# A nanobody against the helical face of CutA

A protein surface that mixes charged and greasy side chains poses a chemical problem. A binder must cover the nonpolar parts while finding partners for any polar groups it strips of water. The surface studied here was a largely helical face of the divalent-cation tolerance protein CutA from Burkholderiaceae, and the binder was a nanobody. All structures and binding outcomes came from prediction rather than measurement.

Target sequence: MKPTAYLVITTVPDEERAQHLALMAVERGFAACAQVQSPCQSFYWWDDKVQQDQEFPVHLKTNADKLAVLEEFIKNHHPYDVPQIVAIAIDHLENQYGNWLNEELKKH

Starting nanobody: QVQLQESGGGLVQPGGSLRLSCAASGSTSRISMMGWYRQAPGKQRELVAAIFSSGFTHYADSVKGRFTISRDNAKNTVYLQMNSLKPEDTAVYYCTADLWGTLDEYWGQGTQVTVSS

Predicted complex (target, then binder):
Amino acid sequence: MKPTAYLVITTVPDEERAQHLALMAVERGFAACAQVQSPCQSFYWWDDKVQQDQEFPVHLKTNADKLAVLEEFIKNHHPYDVPQIVAIAIDHLENQYGNWLNEELKKH
Amino acid sequence: QVQLQESGGGLVQPGGSLRLSCAASGSTSRISMMGWYRQAPGKQRELVAAIFSSGFTHYADSVKGRFTISRDNAKNTVYLQMNSLKPEDTAVYYCTADLWGTLDEYWGQGTQVTVSS
């Protein structure tokens, strides 16, 4: 069965940007809901050393129809040149929640 | 630092066409997305169409196949071609612009579109 919904994950460097990204994605109808998570410590190679930065994860739920526009939106509204954008297919949605999710995305 | 000027609204009969224009001026080099929202009396504002700097376009389901968003980069102008207009398209239409790498957004003052016999 094809995935009908996705959890999209991105990270931003501060809470205000996380909140604004979440608000805009929902307000513009690209995500049905969004959760700004507790800050995390991110470790990665950059400039020939392992960096350690505090970041704020943002979790956004959308469907197959809006996935591409949501990813484009995040790319164009992210402070990083190459932001983390990872989409995880949701294997199962409880029926009432899934109906709500799709109705919200159609409403914009 | 971005100013948006809409034009092209007006009164039109059902089945007719209008073309809205939105010219952007000021610090336009970082515009990442331009779009059109509309708000009918007593209703929430809704996104109608958007065009990203990459050329990617998005449309609300209610206007797909009838409306076309396009961009003239040399003029920093976005157009909304509205065909097969219906009374339910009656609204104030707002142009918006987002800047690259920030969450700042800019809005025009709006242009009225009225579809009625």
């Amino acid at each position: 069965m094809k995935p009908t919904a996705y959890l999209v994950i991105t990270t931003v460097p501060d809470e205000e940007r996380a909140q604004h990204l979440a608000l805009m994605a929902v307000e513009r109808g690209f995500a049905a809901c969004a959760q700004v998570q507790s800050p995390c410590q991110s470790f990665y190679w950059w400039d020939d050393k392992v960096q350690q930065d505090q970041e704020f994860p943002v979790h956004l739920k959308t469907n197959a129809d809006k996935l591409a526009v949501l990813e484009e939106f995040i790319k164009n509204h992210h402070p990083y040149d190459v932001p983390q954008i990872v989409a995880i297919a949701i294997d199962h949605l409880e029926n009432q929640y899934g109906n709500w999710l799709n109705e919200e995305l159609k409403k914009h | 630092q971005v100013q948006l000027q809409e034009s092209g609204g007006g009164l039109v009969q059902p089945g007719g066409s209008l073309r809205l224009s939105c010219a952007a001026s000021g610090s336009t080099s970082r515009i990442s997305m331009m779009g059109w929202y509309r708000q009918a009396p007593g209703k929430q504002r809704e996104l109608v169409a958007a065009i990203f700097s990459s050329g990617f376009t998005h449309y609300a389901d209610s206007v797909k196949g009838r409306f076309t968003i396009s961009r003239d980069n040399a003029k920093n102008t976005v157009y909304l071609q509205m065909n097969s207009l219906k009374p339910e398209d009656t609204a104030v239409y707002y142009c918006t612009a987002d800047l690259w790498g920030t969450l700042d957004e800019y809005w025009g003052q709006g242009t009225q579109v009225t579809v009625s016999s």

Numbering runs sequentially along each chain, without an antibody scheme. Mutations always refer to the nanobody, and the residues it contacts belong to the target. Each mutant was made from, and compared with, the running best, initially the starting nanobody.

## The CDR loops and the target helices

G101→W put a bulky ring in CDR3, where the glycine backbone had hydrogen-bonded to target R17. The predicted effect on binding was neutral, and the mutation was not kept. The tryptophan lay against R17, H78 and P79, so the added packing may only have offset the lost hydrogen bond.

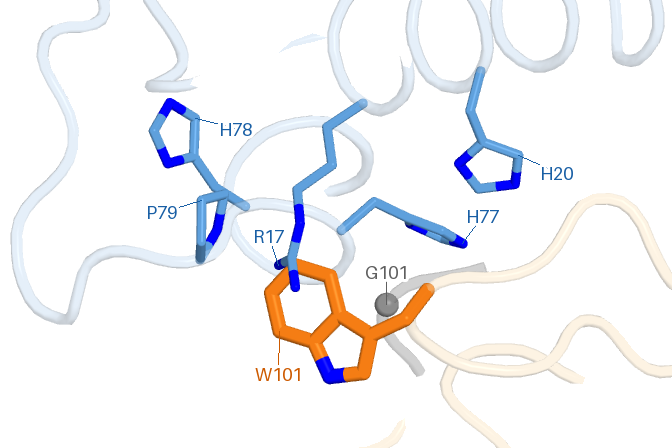
G101→W near target R17, H78 and P79, with the old binder laid onto the new pose, the old side chain gray, the new one orange and target residues blue. Only one of the repeated predictions is pictured each time, with dashes for its possible hydrogen bonds; a bond that most other predictions lack is treated as absent in the text.

S32→P + H58→Y + D98→Y altered all three loops. S32 had hydrogen-bonded to the backbone of target N76, H58 had rested on K66 and V69, and D98 had formed a salt bridge with R28 and a hydrogen bond to H77. The combination produced far weaker predicted binding and was discarded. No reliable pose emerged. Losing the aspartate's charge was one plausible cause, although the mutations could not be separated.

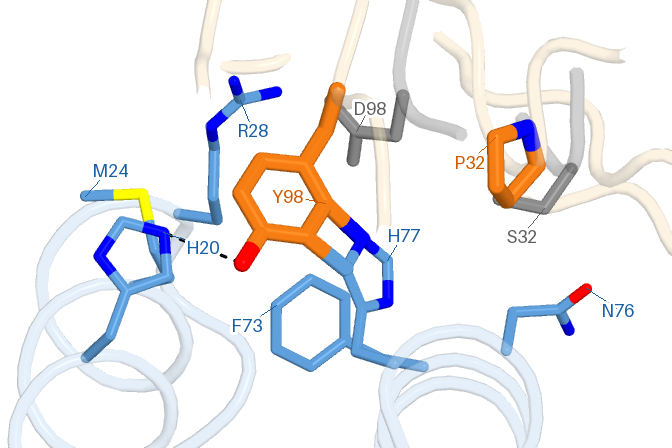
D98→Y and S32→P with target R28, N76 and H77.

F56→V shrank a CDR2 side chain that had covered target A68, V69 and E72. Predicted engagement of the target intensified, and this mutant became the running best. The valine touched only E72, but contacts appeared elsewhere: framework L47 reached target R28, framework D61 reached K106, and G101 formed a backbone-to-backbone hydrogen bond with N76. Removing the ring may have let the whole nanobody settle more closely.

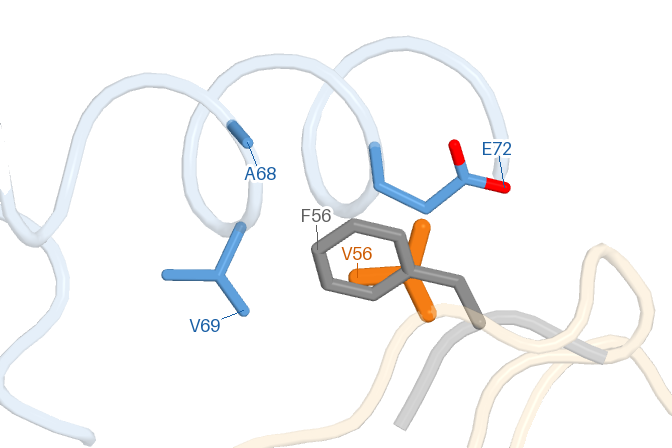
F56→V with target A68, V69 and E72.

S54→Y + W100→F replaced a CDR2 serine hydrogen-bonded to target E72 and a CDR3 tryptophan resting on N76. The modelled interface was plausibly much less stable, and the pair was dropped. Without a dependable pose the cause remained unclear, though tyrosine could hardly have reproduced the short reach of the serine hydroxyl.

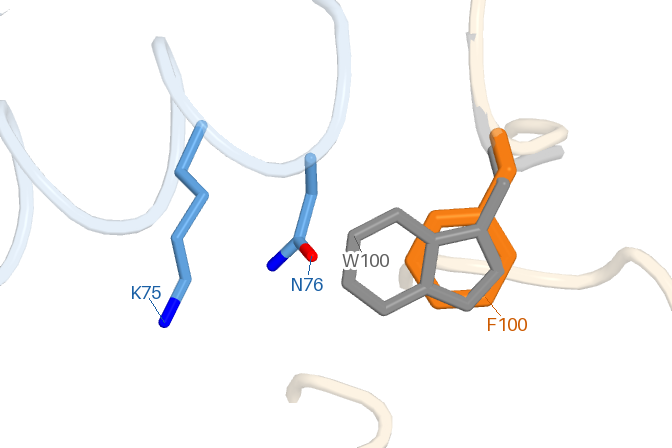
W100→F with target K75 and N76.

D98→K + G101→E changed the charges in CDR3, where D98 had held target R28 and H77 and the G101 backbone had bonded to R17 and N76. For predicted binding, the pair was strongly detrimental and was not retained. The nanobody could not be placed with confidence. A lysine facing R28 would turn attraction into repulsion, although the glutamate may also have contributed.

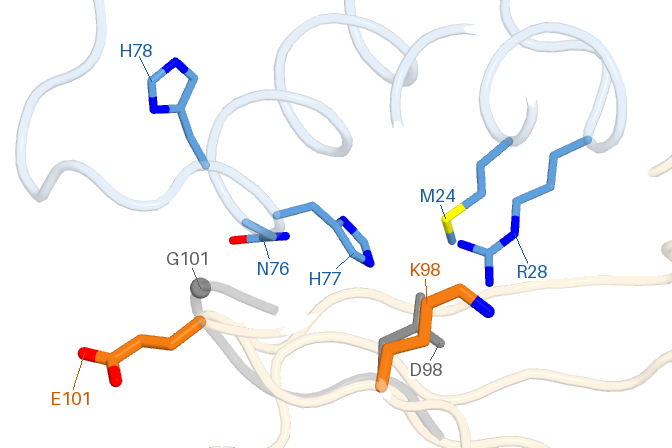
D98→K and G101→E near target R28, N76 and H77, with the mutant laid onto the earlier design's pose.

## The surfaces around target R28, M24 and V69

M33→E + L103→F exchanged a CDR1 methionine that only grazed target R28 and a CDR3 leucine lying across R17, H20, L21, M24 and H77. Given these mutations, the nanobody was predicted to bind better, and it became the running best. E33 formed a salt bridge with R28 and a hydrogen bond to H77. F103 covered the same residues as the leucine, while the nanobody's E105 lost contact with M24. Better charge pairing and a broader nonpolar face could each have helped.

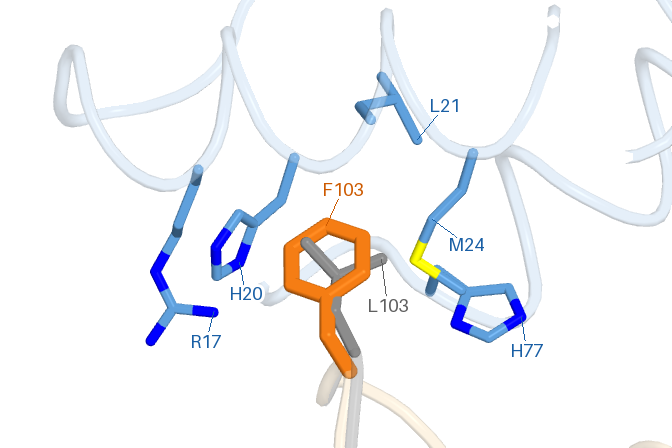
L103→F with target R17, H20, L21, M24 and H77.

F52→L + G55→T + H58→D remodelled CDR2. F52 had packed against target V69, E72, F73 and N76, G55 had no lasting contact, and H58 had leaned on F30. The predicted effect on binding was strongly unfavorable, and the running best stood. No trustworthy pose was available to show which change was responsible.

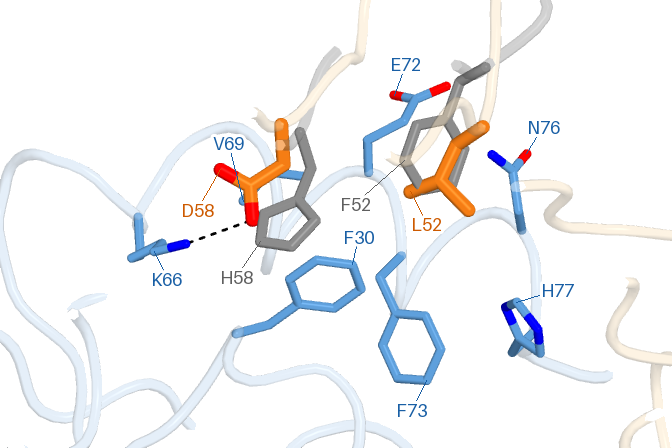
F52→L and H58→D with target F30, K66, V69 and F73.

F52→L + V56→I shrank the residue covering target V69, E72, F73 and N76 and enlarged its neighbor on V69 and E72. It produced weaker predicted binding and was set aside. L52 kept only V69 and E72, and I56 lay on A68 and V69. New hydrogen bonds from the nanobody's S53 and S54 to E72 apparently did not compensate, perhaps because leucine in this pose left F73 and N76 uncovered.

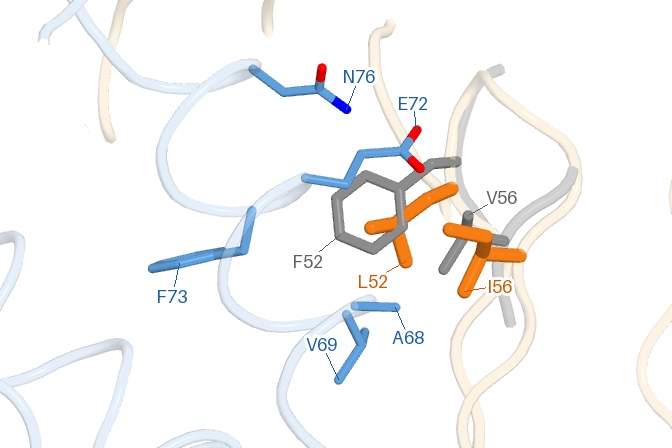
F52→L and V56→I with target A68, V69, E72 and F73.

F52→L + H58→D removed the ring spanning target V69, E72, F73 and N76 along with the histidine on F30, leaving G55 intact. Predicted engagement waned sharply, and the mutant was rejected. Again no credible pose resulted, so the earlier loss had not required G55→T. On this background, removing both rings may have left CDR2 too little support.

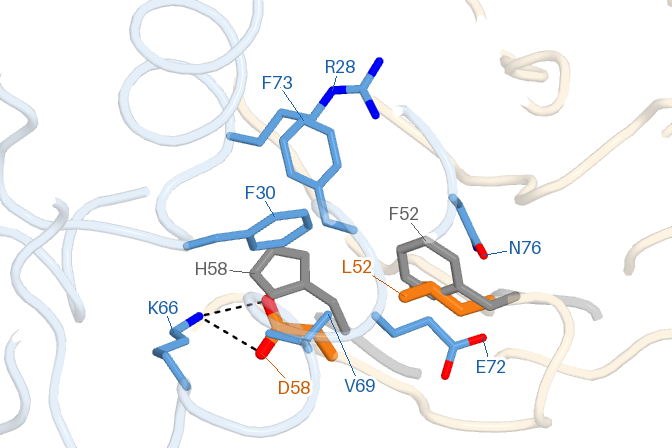
F52→L and H58→D with target F30, V69, E72 and F73.

S32→G + S54→V + T57→D affected a serine touching target N76, the serine hydrogen-bonded to E72, and a threonine with no persistent contact. The modelled interface was plausibly far less stable, and none of these was kept. The pose was too uncertain to interpret, though valine could not replace the hydroxyl and glycine might have loosened CDR1.

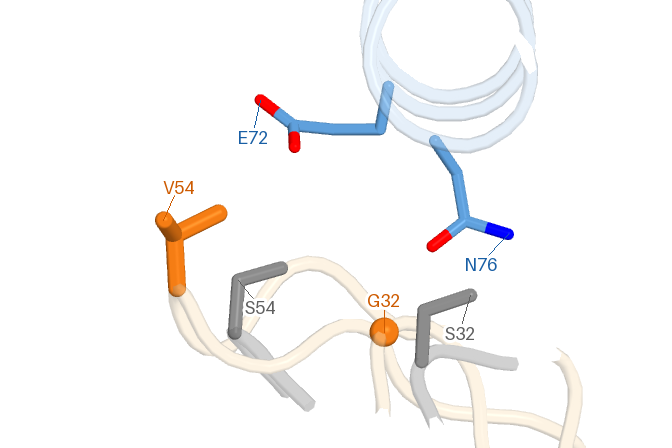
S54→V and S32→G with target E72 and N76.

H58→S + F103→I replaced the histidine on target F30 and the phenylalanine spanning R17, H20, L21, M24 and H77. As far as predicted binding went, the pair was detrimental and was not adopted. S58 touched V69 instead. I103 lay on E16 and H20, with a backbone hydrogen bond to H20, suggesting that the branched side chain had slipped off the nonpolar L21 and M24.

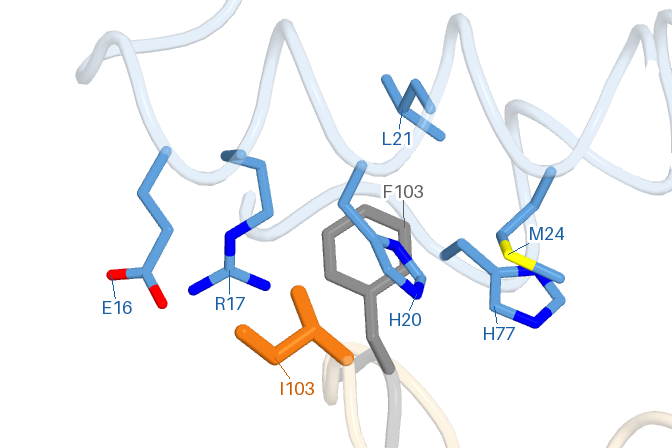
F103→I with target E16, H20, L21 and M24.

S54→N + D98→G changed the hydrogen-bond partner of target E72 and removed the aspartate serving R28 and H77. With these mutations the nanobody was expected to bind far worse, and they were abandoned. N54 preserved the bond to E72, whereas G98 only brushed H77, and F103 lost hold of target R17 and M24. This pointed to D98 as both a charge partner and a brace for CDR3, without isolating it.

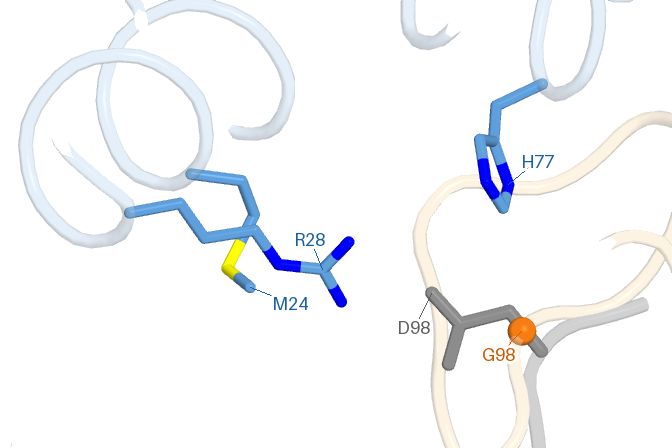
D98→G with target M24, R28 and H77.

H58→N + F103→L replaced the histidine beside target F30 and restored the original leucine on the surface around L21 and M24. The predicted effect was strongly unfavorable, leaving the running best unchanged. N58 touched F30 and V69 and hydrogen-bonded to K66, but L103 reached only H20 and M24. The smaller footprint may have mattered, although leucine had covered the whole patch in an earlier design and was therefore an incomplete explanation.

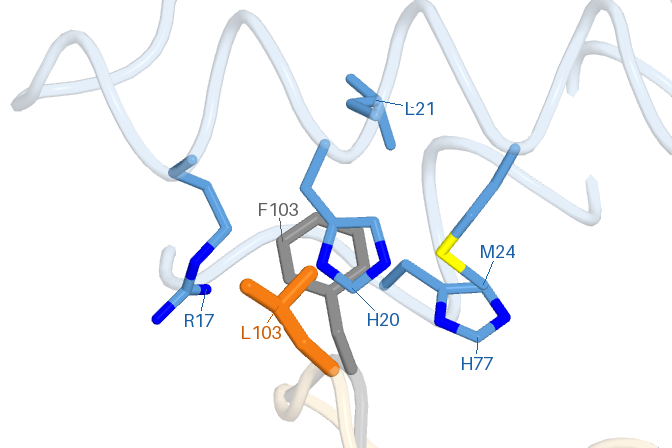
F103→L with target R17, H20, L21, M24 and H77.

## CDR2, CDR3 and the stretch from target K66 to H77

H58→D + W100→K + E105→T altered the histidine on target F30, a tryptophan lying on K75 and N76, and a glutamate salt-bridged to R28. It produced tighter predicted binding and became the running best. D58 formed a salt bridge with K66 while touching F30 and V69. K100 hydrogen-bonded to the backbone of K75, and T105 to R28. With E33 and D98 already beside R28, the charge of E105 may have been dispensable. The new salt bridge could not take sole credit, since H58→D had also appeared in mutants that lost ground.

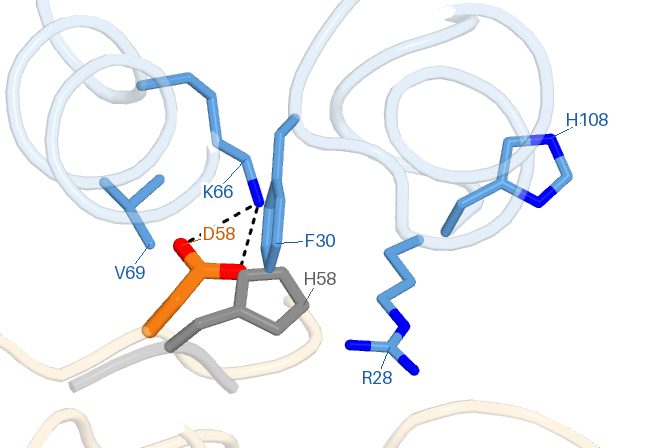
H58→D with target F30, K66 and V69.

F52→L + G55→T was tried on this background, where F52 still covered target V69, E72, F73 and N76 and G55 made no regular contact. Predicted engagement intensified, and the mutant became the running best. L52 packed against F30, V69, E72 and F73, and its backbone hydrogen-bonded to N76, while T55 stayed clear of the target. E33 gained a hydrogen bond to N76, and S53 met E72 as S54 lost its bond there. The same CDR2 sequence had fared far worse alongside W100 and E105, so its fit apparently depended on CDR3.

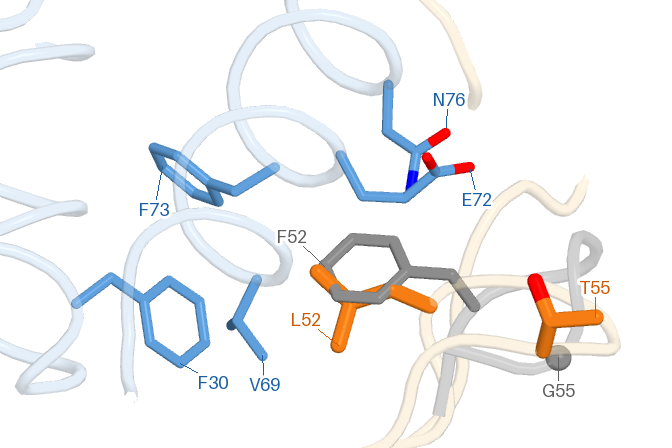
F52→L and G55→T with target F30, V69, E72, F73 and N76.

S53→T + D98→N + G101→L changed a serine against target E72, the aspartate at R28 and H77, and the glycine whose backbone bonded to N76. The modelled interface was plausibly much less stable, and the mutant was discarded. No convincing pose was found. Asparagine has the shape of aspartate without its charge, so a lost salt bridge was a reasonable suspect, though not the only one.

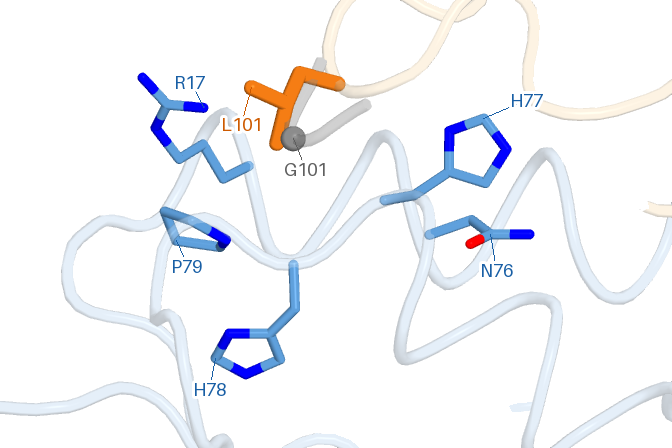
G101→L with target R17, N76, H77 and H78.

D58→E + K100→H + T105→Q replaced the salt-bridge partner of target K66 and the residues hydrogen-bonded to the K75 backbone and to R28. For predicted binding the set was detrimental, and it was not carried forward. E58 retained the salt bridge, and H100 touched N76 and bonded to its backbone instead, but Q105 scarcely reached R28. The lost bond to R28 or the shift away from K75 may have accounted for the decline.

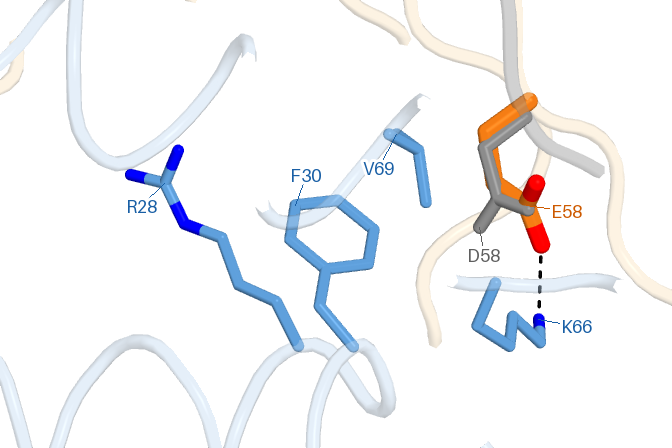
D58→E with target F30, K66 and V69.

L52→E + G101→L + F103→Y changed the leucine among target F30, V69 and F73, the glycine bonded to N76, and the phenylalanine over L21 and M24. So modified, the nanobody was expected to bind far worse, and the running best was retained. The complex could not be modelled reliably. Burying a carboxylate among nonpolar residues and beside E72 would be costly, but the CDR3 changes could have shared the blame.

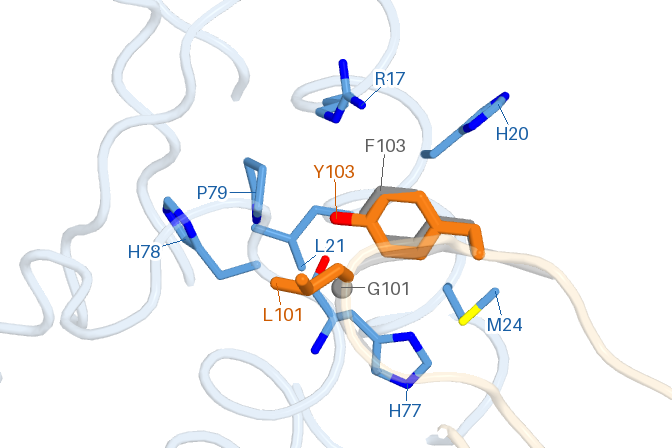
F103→Y and G101→L near target H20, M24 and H77, with the mutant laid onto the earlier design's pose.

L52→P replaced the leucine that packed against target F30, V69, E72 and F73 and bonded through its backbone to N76. The predicted effect on binding was strongly unfavorable, and the mutation was rejected. No firm pose remained, and here a single change was responsible. Proline is short, lacks an amide hydrogen and constrains the backbone, so it probably both emptied the patch and distorted CDR2.

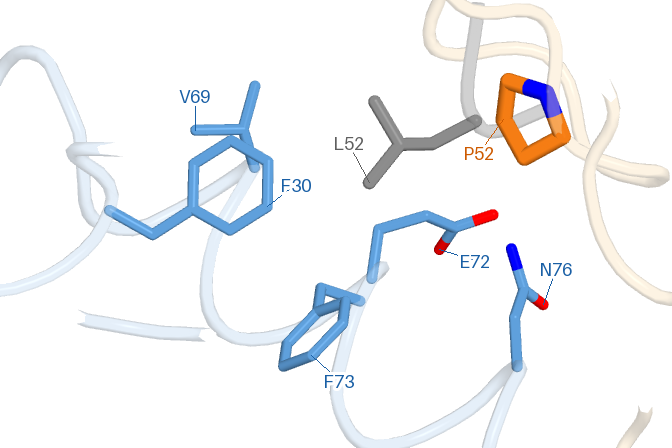
L52→P with target F30, V69, F73 and N76.

## The interface as a whole

The overall best design carried M33→E + F52→L + G55→T + F56→V + H58→D + W100→K + L103→F + E105→T. It was predicted to bind far better than the starting nanobody, with a confidently modelled interface.

Final nanobody: QVQLQESGGGLVQPGGSLRLSCAASGSTSRISEMGWYRQAPGKQRELVAAILSSTVTDYADSVKGRFTISRDNAKNTVYLQMNSLKPEDTAVYYCTADLKGTFDTYWGQGTQVTVSS

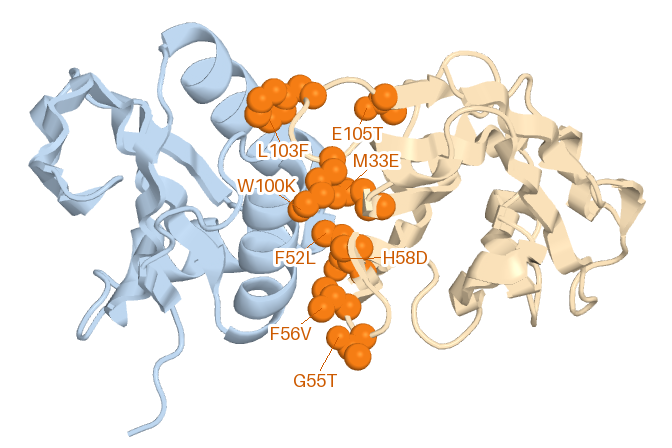
The whole final complex, with the target pale blue, the nanobody pale orange and side chains that differ from the start as orange spheres.

The predictions favored a polar center flanked by nonpolar patches. At the center, target R28 and H77 were best served by acids at nanobody positions 33 and 98, with Y37 and T105 adding hydrogen bonds to R28. Every mutant lacking D98 fared far worse, although each carried other mutations.

On one flank, target H20, L21 and M24 favored phenylalanine at nanobody position 103. On the other, target F30, V69 and F73 called for a sizeable hydrophobic residue at 52, either phenylalanine or, with suitable partners, leucine. Position 56 did better with valine than with phenylalanine. At the rim, the best design paired D58 with target K66, and K100 and G101 with the backbone of K75 and N76.

The predictions argued against proline at 52 and, less directly, against an acid there, losing the charge at 98, or shrinking the side chain at 103. They also argued against judging a mutation apart from its background, since the same CDR2 sequence could be favored or disfavored according to the residues in CDR3.